# Designing a minibinder against an excisionase family DNA binding domain

The target was an excisionase family DNA binding domain protein from Betaproteobacteria, with this sequence: MKSITSEMEYLSTRQSAKILQVSLGTVQKMVELGELIAWKTRGGHRRILASSLEQQLQRRKRAMRQKTTQNCIAMGIFRRSENSEELLQSIQDWQLKVEMEVAVDSLEGLMKTVSIAPDLIFLDALIPPVEQVHIIHYLSKNKDTQRIPILVDEGFIKLHPGVVTLADENNGNRPQLTECIKKELENGLIDLNPLIIGYPATNPDLDTNLQGSRLELLEPLFIEALARKCA

The starting design was a helical minibinder of 82 residues: SELEEYLELIKKSGSKKGIYALMTMFFEIKNSKKLSEKLKKKAEELIEIANAMLEKGITPKGAEEFLEKVEKLLEEIEKEEQ

Computed backbone of the complex, before any changes:
């Protein structure tokens, strides 16, 4: 066993979140789902069995190694778990063989993206725009994730062109001038990041479910993303 | 030319990128309103073969058989476009 922790050692929720590099809320959800084994002390504090945490770390390491010999892995980052259900069901009917991991917290999604190294990222249109900006910025600047294509709602792209263009740090420091960036993009003065792929599913005022025919339009877009992935 | 590049990538390196690029073409054929149902069915069969290659790995023999089927499909499409 390569573990630093003994089988009988216990961790706090905060320690577990630090080691797993996820939120406290994510650790609590993992306990609720049985992914981490925990109990409460007499004082009401939650103790997490270190061996269950080590098993999760080993699952991450195994998933990263198996990526080179496995089918397509997508990372789906959703506002809520229920928002993923229709896409997950649609994927079962696709000819494209895709396994999709789901995160419902932006920090959880970012951490899983690094550990799993998926072939593409699907970003739910219902995630608040501020969080979508944060996710895209992080993934585009991180050397381990910057080559992974991201499927983003077309409506978001139109409203936030500054995060989806190839403006580098020296030229990308114009966040207050969104209309200027829109004009430059429309006039061909800057280009959309080729790893950002727009999907037509959303009007922010409608809903989150990717209804029938829109869900079928996602299969070709997933394939396009996989074809664009940088080697 | 572009097709030849994808075929070369698959043949030399077993590239998943090449297979996915060909799959975009197969989906265009499958969803075409102009092509016969015979050709659409062949495109669907090629998608399934591509899935098997992606799952089980790309062998030189498997790649050659795949590429032969792709070439035959393209020949049949060319004949139907007249």
């Amino acid at each position: 066993m390569k573990s630093i922790t003994s089988e009988m050692e216990y961790l706090s929720t905060r320690q577990s979140a630090k080691i797993l590099q996820v939120s406290l809320g994510t650790v609590q959800k993992m306990v609720e789902l049985g992914e981490l084994i925990a109990w409460k002390t007499r004082g009401g504090h939650r103790r997490i069995l270190a061996s269950s945490l080590e098993q999760q770390l080993q699952r991450r390491k195994r998933a990263m190694r198996q990526k080179t010999t496995q089918n397509c892995i997508a990372m789906g980052i959703f506002r809520r778990s229920e928002n993923s259900e229709e896409l997950l069901q649609s994927i079962q009917d696709w000819q494209l063989k895709v396994e999709m991991e789901v995160a419902v917290d932006s920090l959880e999604g970012l951490m899983k993206t690094v550990s799993i190294a998926p072939d593409l990222i699907f970003l739910d249109a219902l995630i608040p725009p501020v969080e979508q900006v944060h996710i895209i910025h992080y993934l585009s600047k991180n050397k381990d994730t910057q080559r992974i294509p991201i499927l983003v709602d077309e409506g978001f792209i139109k409203l936030h062109p500054g995060v989806v263009t190839l403006a580098d740090e020296n030229n990308g420091n114009r966040p207050q001038l969104t209309e200027c960036i829109k004009k430059e993009l429309e006039n061909g003065l800057i280009d959309l990041n080729p790893l950002i792929i727009g999907y037509p599913a959303t009007n922010p005022d409608l809903d989150t479910n990717l209804q029938g025919s829109r869900l079928e339009l996602l299969e070709p877009l997933f394939i396009e993303a996989l074809a664009r992935k940088c080697a | 030319s572009e097709l030849e590049e994808y075929l070369e990538l698959i043949k030399k390196s077993g590239s998943k990128k090449g297979i996915y690029a060909l799959m975009t073409m197969f989906f265009e054929i499958k969803n075409s309103k102009k092509l016969s149902e015979k050709l659409k069915k062949k495109a669907e069969e090629l998608i399934e073969i591509a899935n098997a290659m992606l799952e089980k790995g790309i062998t030189p023999k498997g790649a050659e058989e795949f590429l032969e089927k792709v070439e035959k499909l393209l020949e049949e499409i060319e004949k139907e476009e007249q």

The site on the target had two parts. One was a helix carrying E219, P220, I223, E224, L226, A227 and R228, with K229 in the loop beyond it, so that hydrophobic side chains lay among charged ones. The other consisted of the strand residues C72 and K97 and the loop residues Q70, N71, Q95 and L96.

Every structure and outcome here was predicted by a model, and no binding was measured in an experiment. In each round, a script made one or two replacements in the running best, the top-ranked binder so far. At first that was the starting design, which the model could not place on the target with confidence.

Round 1. The binder received F27R in helix 2 and E44H in helix 3, and ranked worse than the starting design. An aromatic ring gave way to a long, positive side chain, and an acid to a histidine. Neither design had a reliable position on the target, so contacts could not explain the drop.

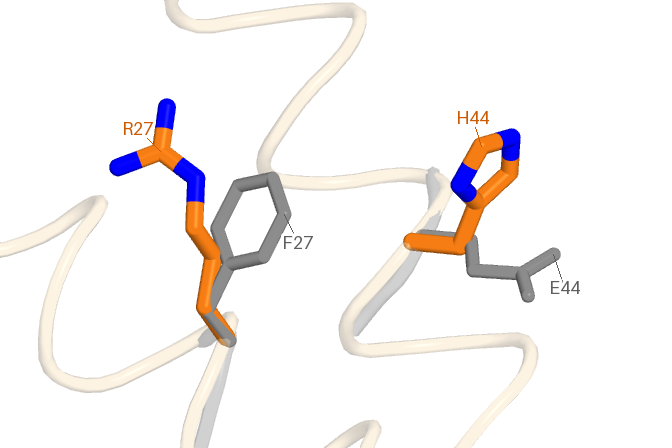
F27R and E44H, with old side chains in gray and new ones in orange; target residues, blue in the close-ups, are too distant to be drawn here. The close-ups each come from a single predicted structure, whose polar contacts are dashed; the text follows the consensus of the predictions, so the two can differ.

Round 2. A single replacement in helix 3, E48Y, also ranked worse. Tyrosine removed a negative charge and added a broad ring that can pack against a partner. The binder's placement nevertheless stayed uncertain, and the starting design remained the running best.

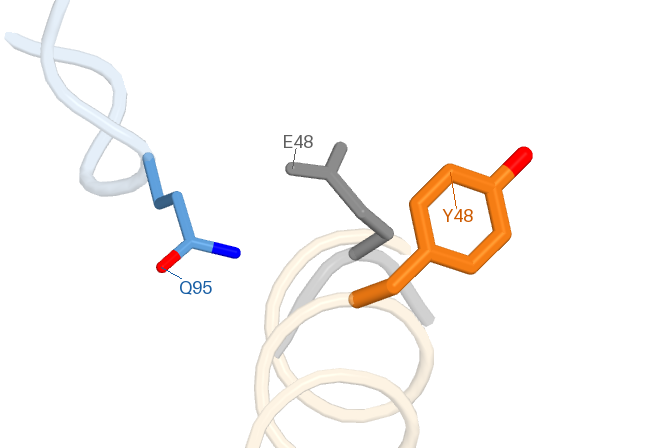
E48Y on the binder, shown with the target's Q95.

Round 3. Two arginines came in through K30R and E48R, and the design ranked worse. The first kept a positive charge on helix 2, while the second reversed a charge on helix 3. There was no dependable interface from which to judge either, and both were dropped.

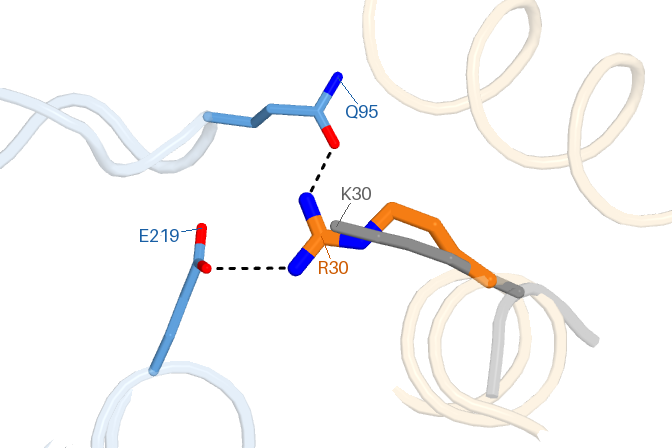
K30R, with target residues Q95 and E219.

Round 4. With I47L in helix 3, the binder again ranked worse. Leucine matches isoleucine in size and hydrophobic character but branches farther from the backbone. The model still could not settle on a complex, leaving the cause unknown, and isoleucine stayed.

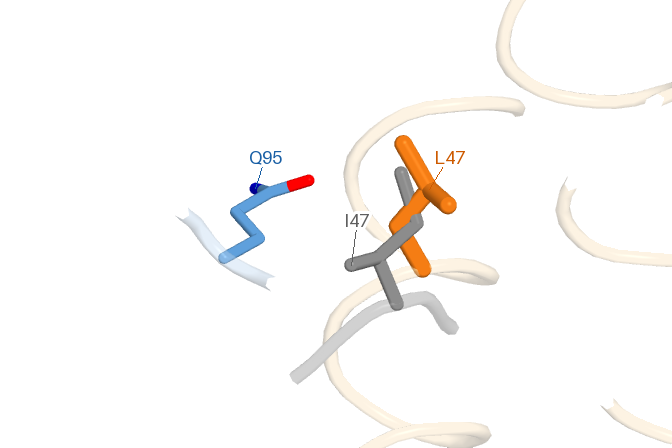
I47L, drawn with Q95 of the target.

Round 5. Pairing A21L with K30E, both in helix 2, gave a design that ranked worse. One enlarged a small hydrophobic side chain, and the other turned a positive charge negative. No trustworthy contacts emerged to account for the result, so the starting design carried on unchanged.

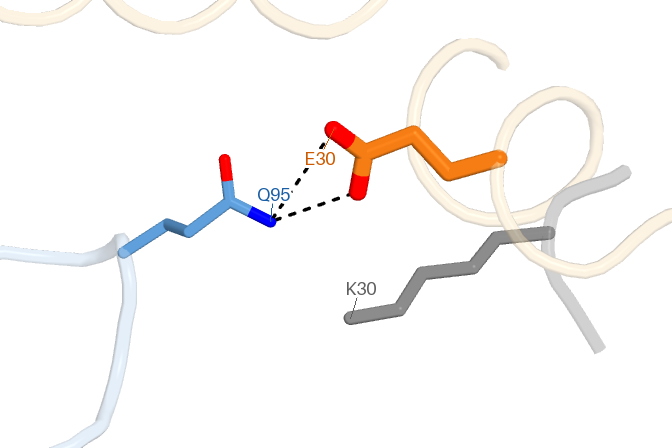
K30E and the target's Q95.

Round 6. The replacement N51Q in helix 3 ranked better and became the running best. For the first time, the model placed the binder with confidence. Q51 rested against the target's L96 and K97 and made a hydrogen bond to the backbone of K97. Glutamine has the same amide as asparagine on a side chain one carbon longer, and that reach plausibly let it meet the backbone while its stem lay against the neighbouring residues. As the only change, this replacement could be credited with the gain.

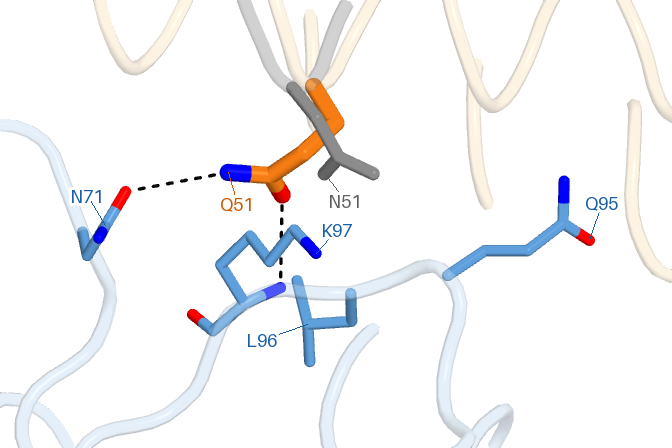
N51Q, with N71, Q95, L96 and K97 of the target.

Round 7. A21V in helix 2 and E44D in helix 3 together ranked better, and both were kept. Valine, like the alanine before it, only grazed the target's A227. At binder position 44, a backbone hydrogen bond to the target's Q95 gave way to one from the aspartate side chain, and the binder's E48 gained a hydrogen bond to Q95 as well. Carboxylates are good acceptors for a glutamine amide, so a better polar fit was a reasonable explanation, although the two replacements were not tested separately.

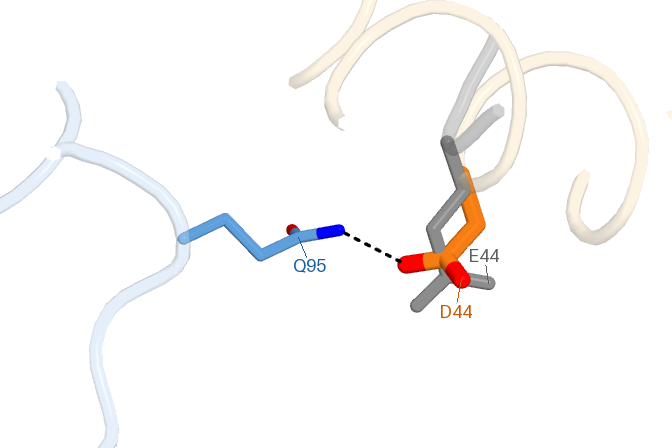
E44D, shown with target residue Q95.

Round 8. Next came F27M and E48D, which ranked better and were carried forward. Methionine lay against the same target residues as phenylalanine had: E219, P220 and I223. Aspartate at binder position 48 kept the hydrogen bond to the target's Q95 but gave up glutamate's packing against it. A flexible methionine may have followed the helix surface more comfortably than a rigid ring, or the shorter acid may have lost less freedom in forming its bond. The contacts alone did not explain the improvement.

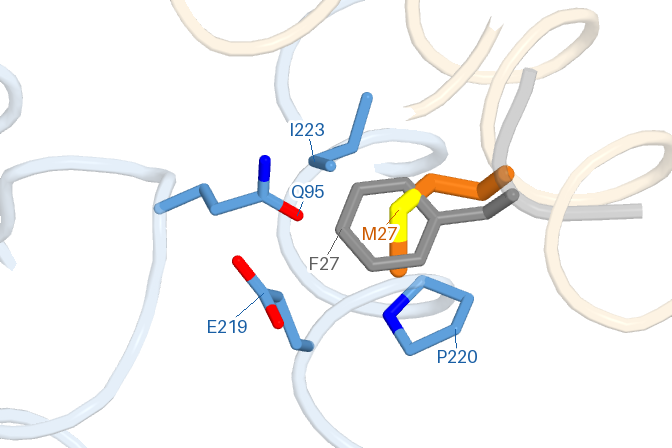
F27M, with the target's Q95, E219, P220 and I223.

Round 9. With K17I and M23F, both in helix 2, the design ranked far worse, and the model lost confidence in its placement. In the running best, K17 made a hydrogen bond to the backbone of the target's A227 and lay against C230 and A231, while the binder's M23 met the target's I223. An isoleucine side chain cannot donate a hydrogen bond, and phenylalanine is wider and stiffer than methionine. Either could have upset the fit, and neither was kept.

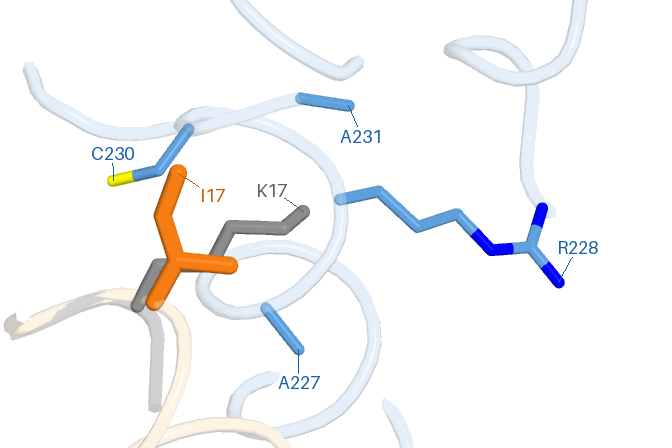
K17I, with target residues A227, R228, C230 and A231.

Round 10. K17I was combined with M27E, and this variant also ranked far worse. It had no dependable position on the target. Besides removing lysine's amine, it put an acid where methionine had covered the target's E219, P220 and I223. Repulsion from E219 and the cost of burying a charge against I223 were both plausible, but their effect could not be separated from that of K17I.

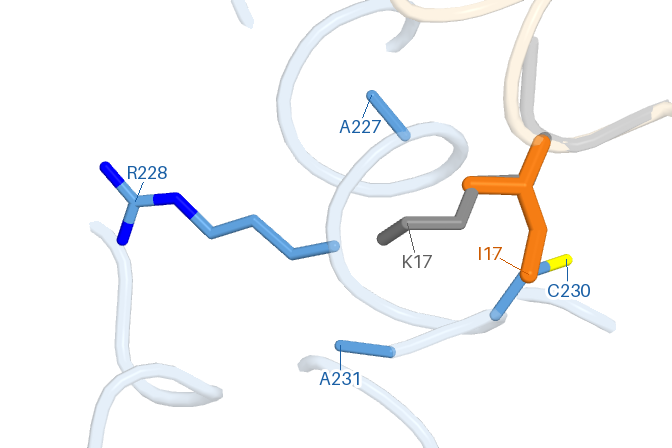
K17I, drawn with A227, R228, C230 and A231 of the target.

Round 11. The pair K17Q and M23W ranked far worse than the running best, leaving the predicted complex uncertain. Glutamine can donate a hydrogen bond, as K17 did to the target's A227, but it is shorter and uncharged. Tryptophan needs far more room than M23 had occupied against the target's I223. Lost reach, lost charge or crowding might have been responsible.

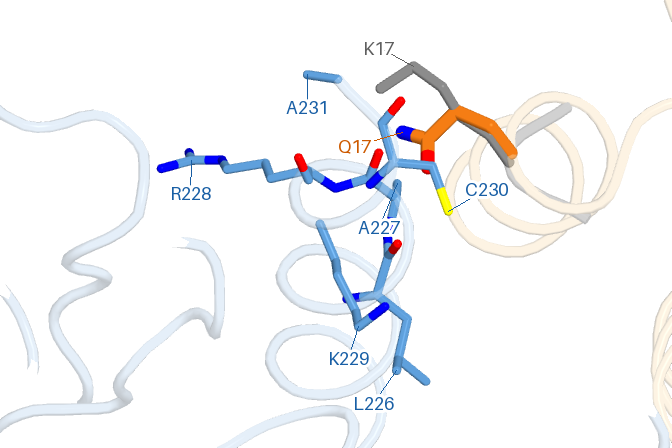
K17Q, with the target's L226, A227, R228, K229, C230 and A231.

Round 12. Two neighbours in helix 2 were enlarged by Y20W and V21I, and the result ranked far worse. Y20 had rested on the target's L226 and A227, while V21 had just brushed A227. The variant could no longer be placed reliably. Both replacements kept the general character of the old side chain, which suggested that size and shape mattered here, though it was unclear at which position.

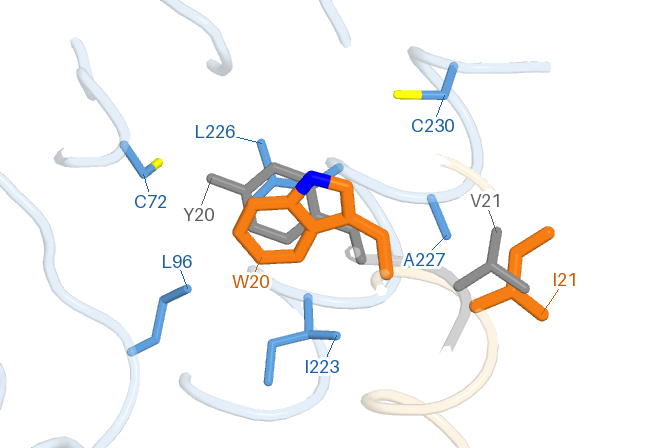
Y20W and V21I, with target residues C72, L96, I223, L226, A227 and C230.

Round 13. A variant carrying M23R and T24V ranked far worse, so the design from round 8 stayed in place. Both original residues had contacted the target's I223, with T24 also touching E224, and the variant had no convincing position. Arginine brought a charge to a hydrophobic contact. Valine kept threonine's shape but removed a hydroxyl near an acidic side chain. Either mismatch could have contributed.

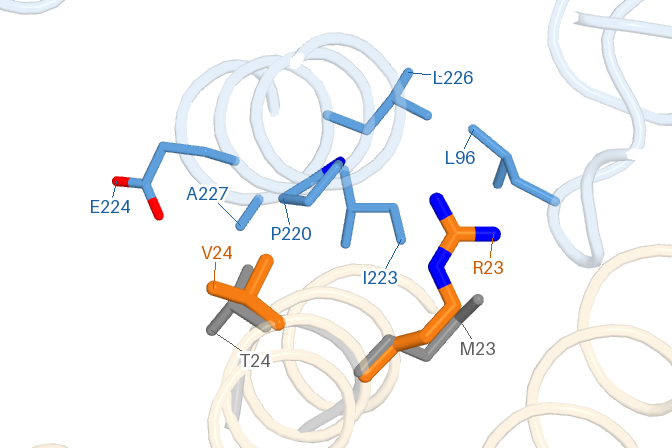
T24V and M23R, with the target's L96, P220, I223, E224, L226 and A227.

Round 14. After K16R in helix 2 and E75K in helix 4, the binder ranked better, and both joined the running best. Arginine kept lysine's hydrogen bond to the backbone of the target's Q70, and position 75 made no lasting target contact before or after. Elsewhere, the binder's V21 now sat more fully against the target's A227. Arginine's broad hydrogen-bonding group may have helped seat helix 2, but an indirect effect of the charge reversal was also possible.

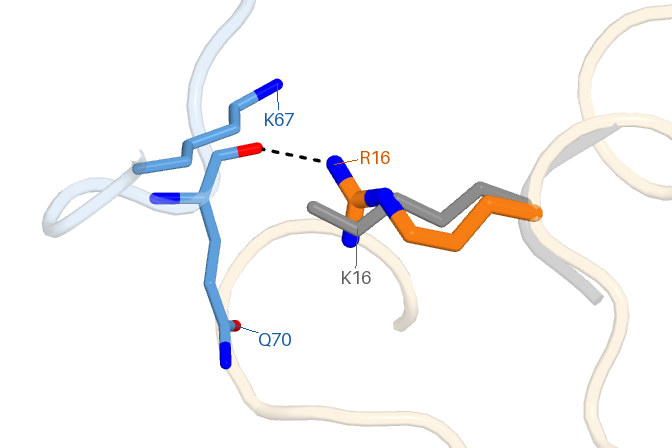
K16R, shown with K67 and Q70 of the target.

Round 15. E2A in helix 1 came with V21E in helix 2, and the design ranked far worse. Position 2 had no consistent contact with the target in either form. Glutamate at 21 only skimmed the target's A227, where valine had packed, and the binder's T24 lost its contacts with the target's I223 and E224. The likelier cause was therefore V21E, since alanine's methyl group offers a carboxylate nothing in exchange for lost water. Both replacements were discarded.

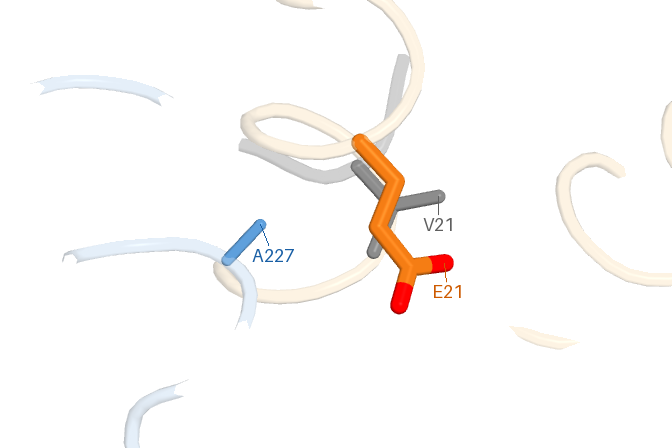
V21E and the target's A227.

Round 16. Replacing two methionines, through M23R and M27W, gave a binder that ranked far worse and could not be positioned with confidence. Both had lain against the target's I223, and M27 also met E219. Charge at one position or bulk at the other may have disrupted this patch. Every variant that replaced M23 had fared very poorly, though always alongside a second replacement.

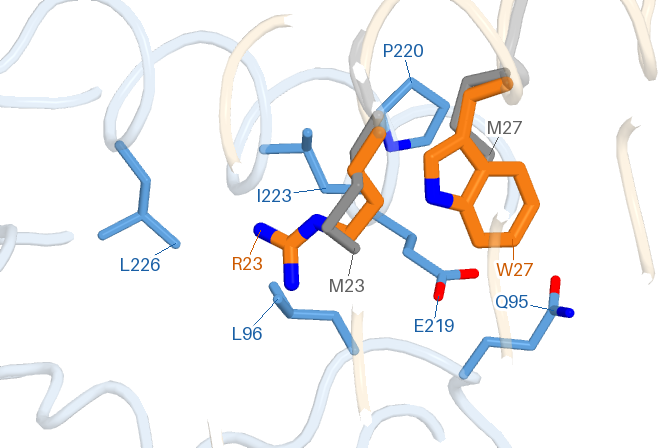
M27W and M23R, with target residues Q95, L96, E219, P220, I223 and L226.

Round 17. K17Q together with D44A ranked worse and was not kept. In the running best, K17 made hydrogen bonds to the backbone of the target's A227 and K229. Glutamine kept the bond to A227 and touched C230, but lost the bond to K229. Alanine at 44 retained the backbone hydrogen bond to the target's Q95 while losing the side-chain one, and the binder's V21 no longer packed against A227. These losses plausibly added up. The complex stayed recognisable, hinting that M23W had been the greater problem in round 11, although the parent designs differed.

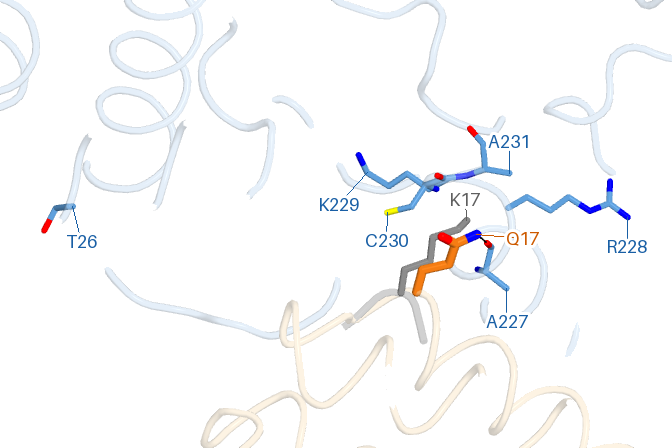
K17Q, with the target's T26, A227, R228, K229, C230 and A231.

The overall best was the design from round 14, carrying K16R, A21V, F27M, E44D, E48D, N51Q and E75K. It ranked far better than the start and had a confidently predicted interface.

Its sequence was: SELEEYLELIKKSGSRKGIYVLMTMFMEIKNSKKLSEKLKKKADELIDIAQAMLEKGITPKGAEEFLEKVEKLLKEIEKEEQ

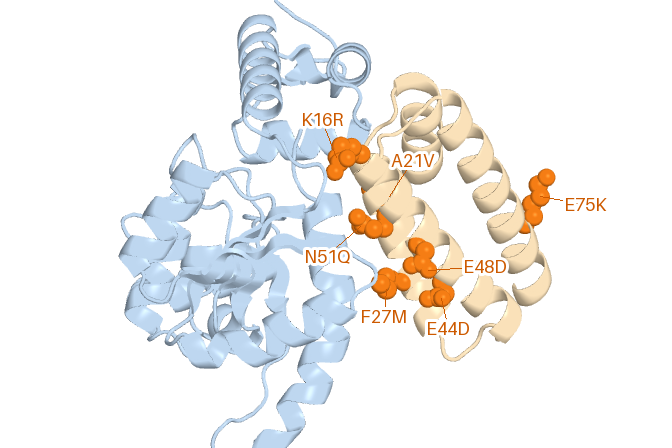
The whole final complex, with the target in pale blue, the binder in pale orange and the side chains that differ from the start as orange spheres.

For this target, the predictions favored an uncharged, largely hydrophobic face on binder helix 2. Y20 and V21 covered the target's A227, with Y20 also reaching L226, while M23, T24 and M27 gathered around the target's I223. At one end of that face, the long basic side chains of R16 and K17 made hydrogen bonds to the target backbone at Q70, A227 and K229.

On helix 3, they favored polar side chains of the right length. The clearest case was glutamine at 51, which reached the target's L96 and K97. The short acids D44 and D48 made hydrogen bonds to the target's Q95, as did K30 from helix 2, while the binder's I47 packed against it.

The predictions argued against charge at binder positions 21, 23 and 27, tryptophan at 20 or 27, aromatic rings at 23, and giving up the hydrogen bonds of K17 or D44. All of those warnings came from paired replacements, so they said more about the overall pattern than about any one residue: a close-fitting, neutral patch on the target helix, with hydrogen bonds to the neighbouring loops and strand.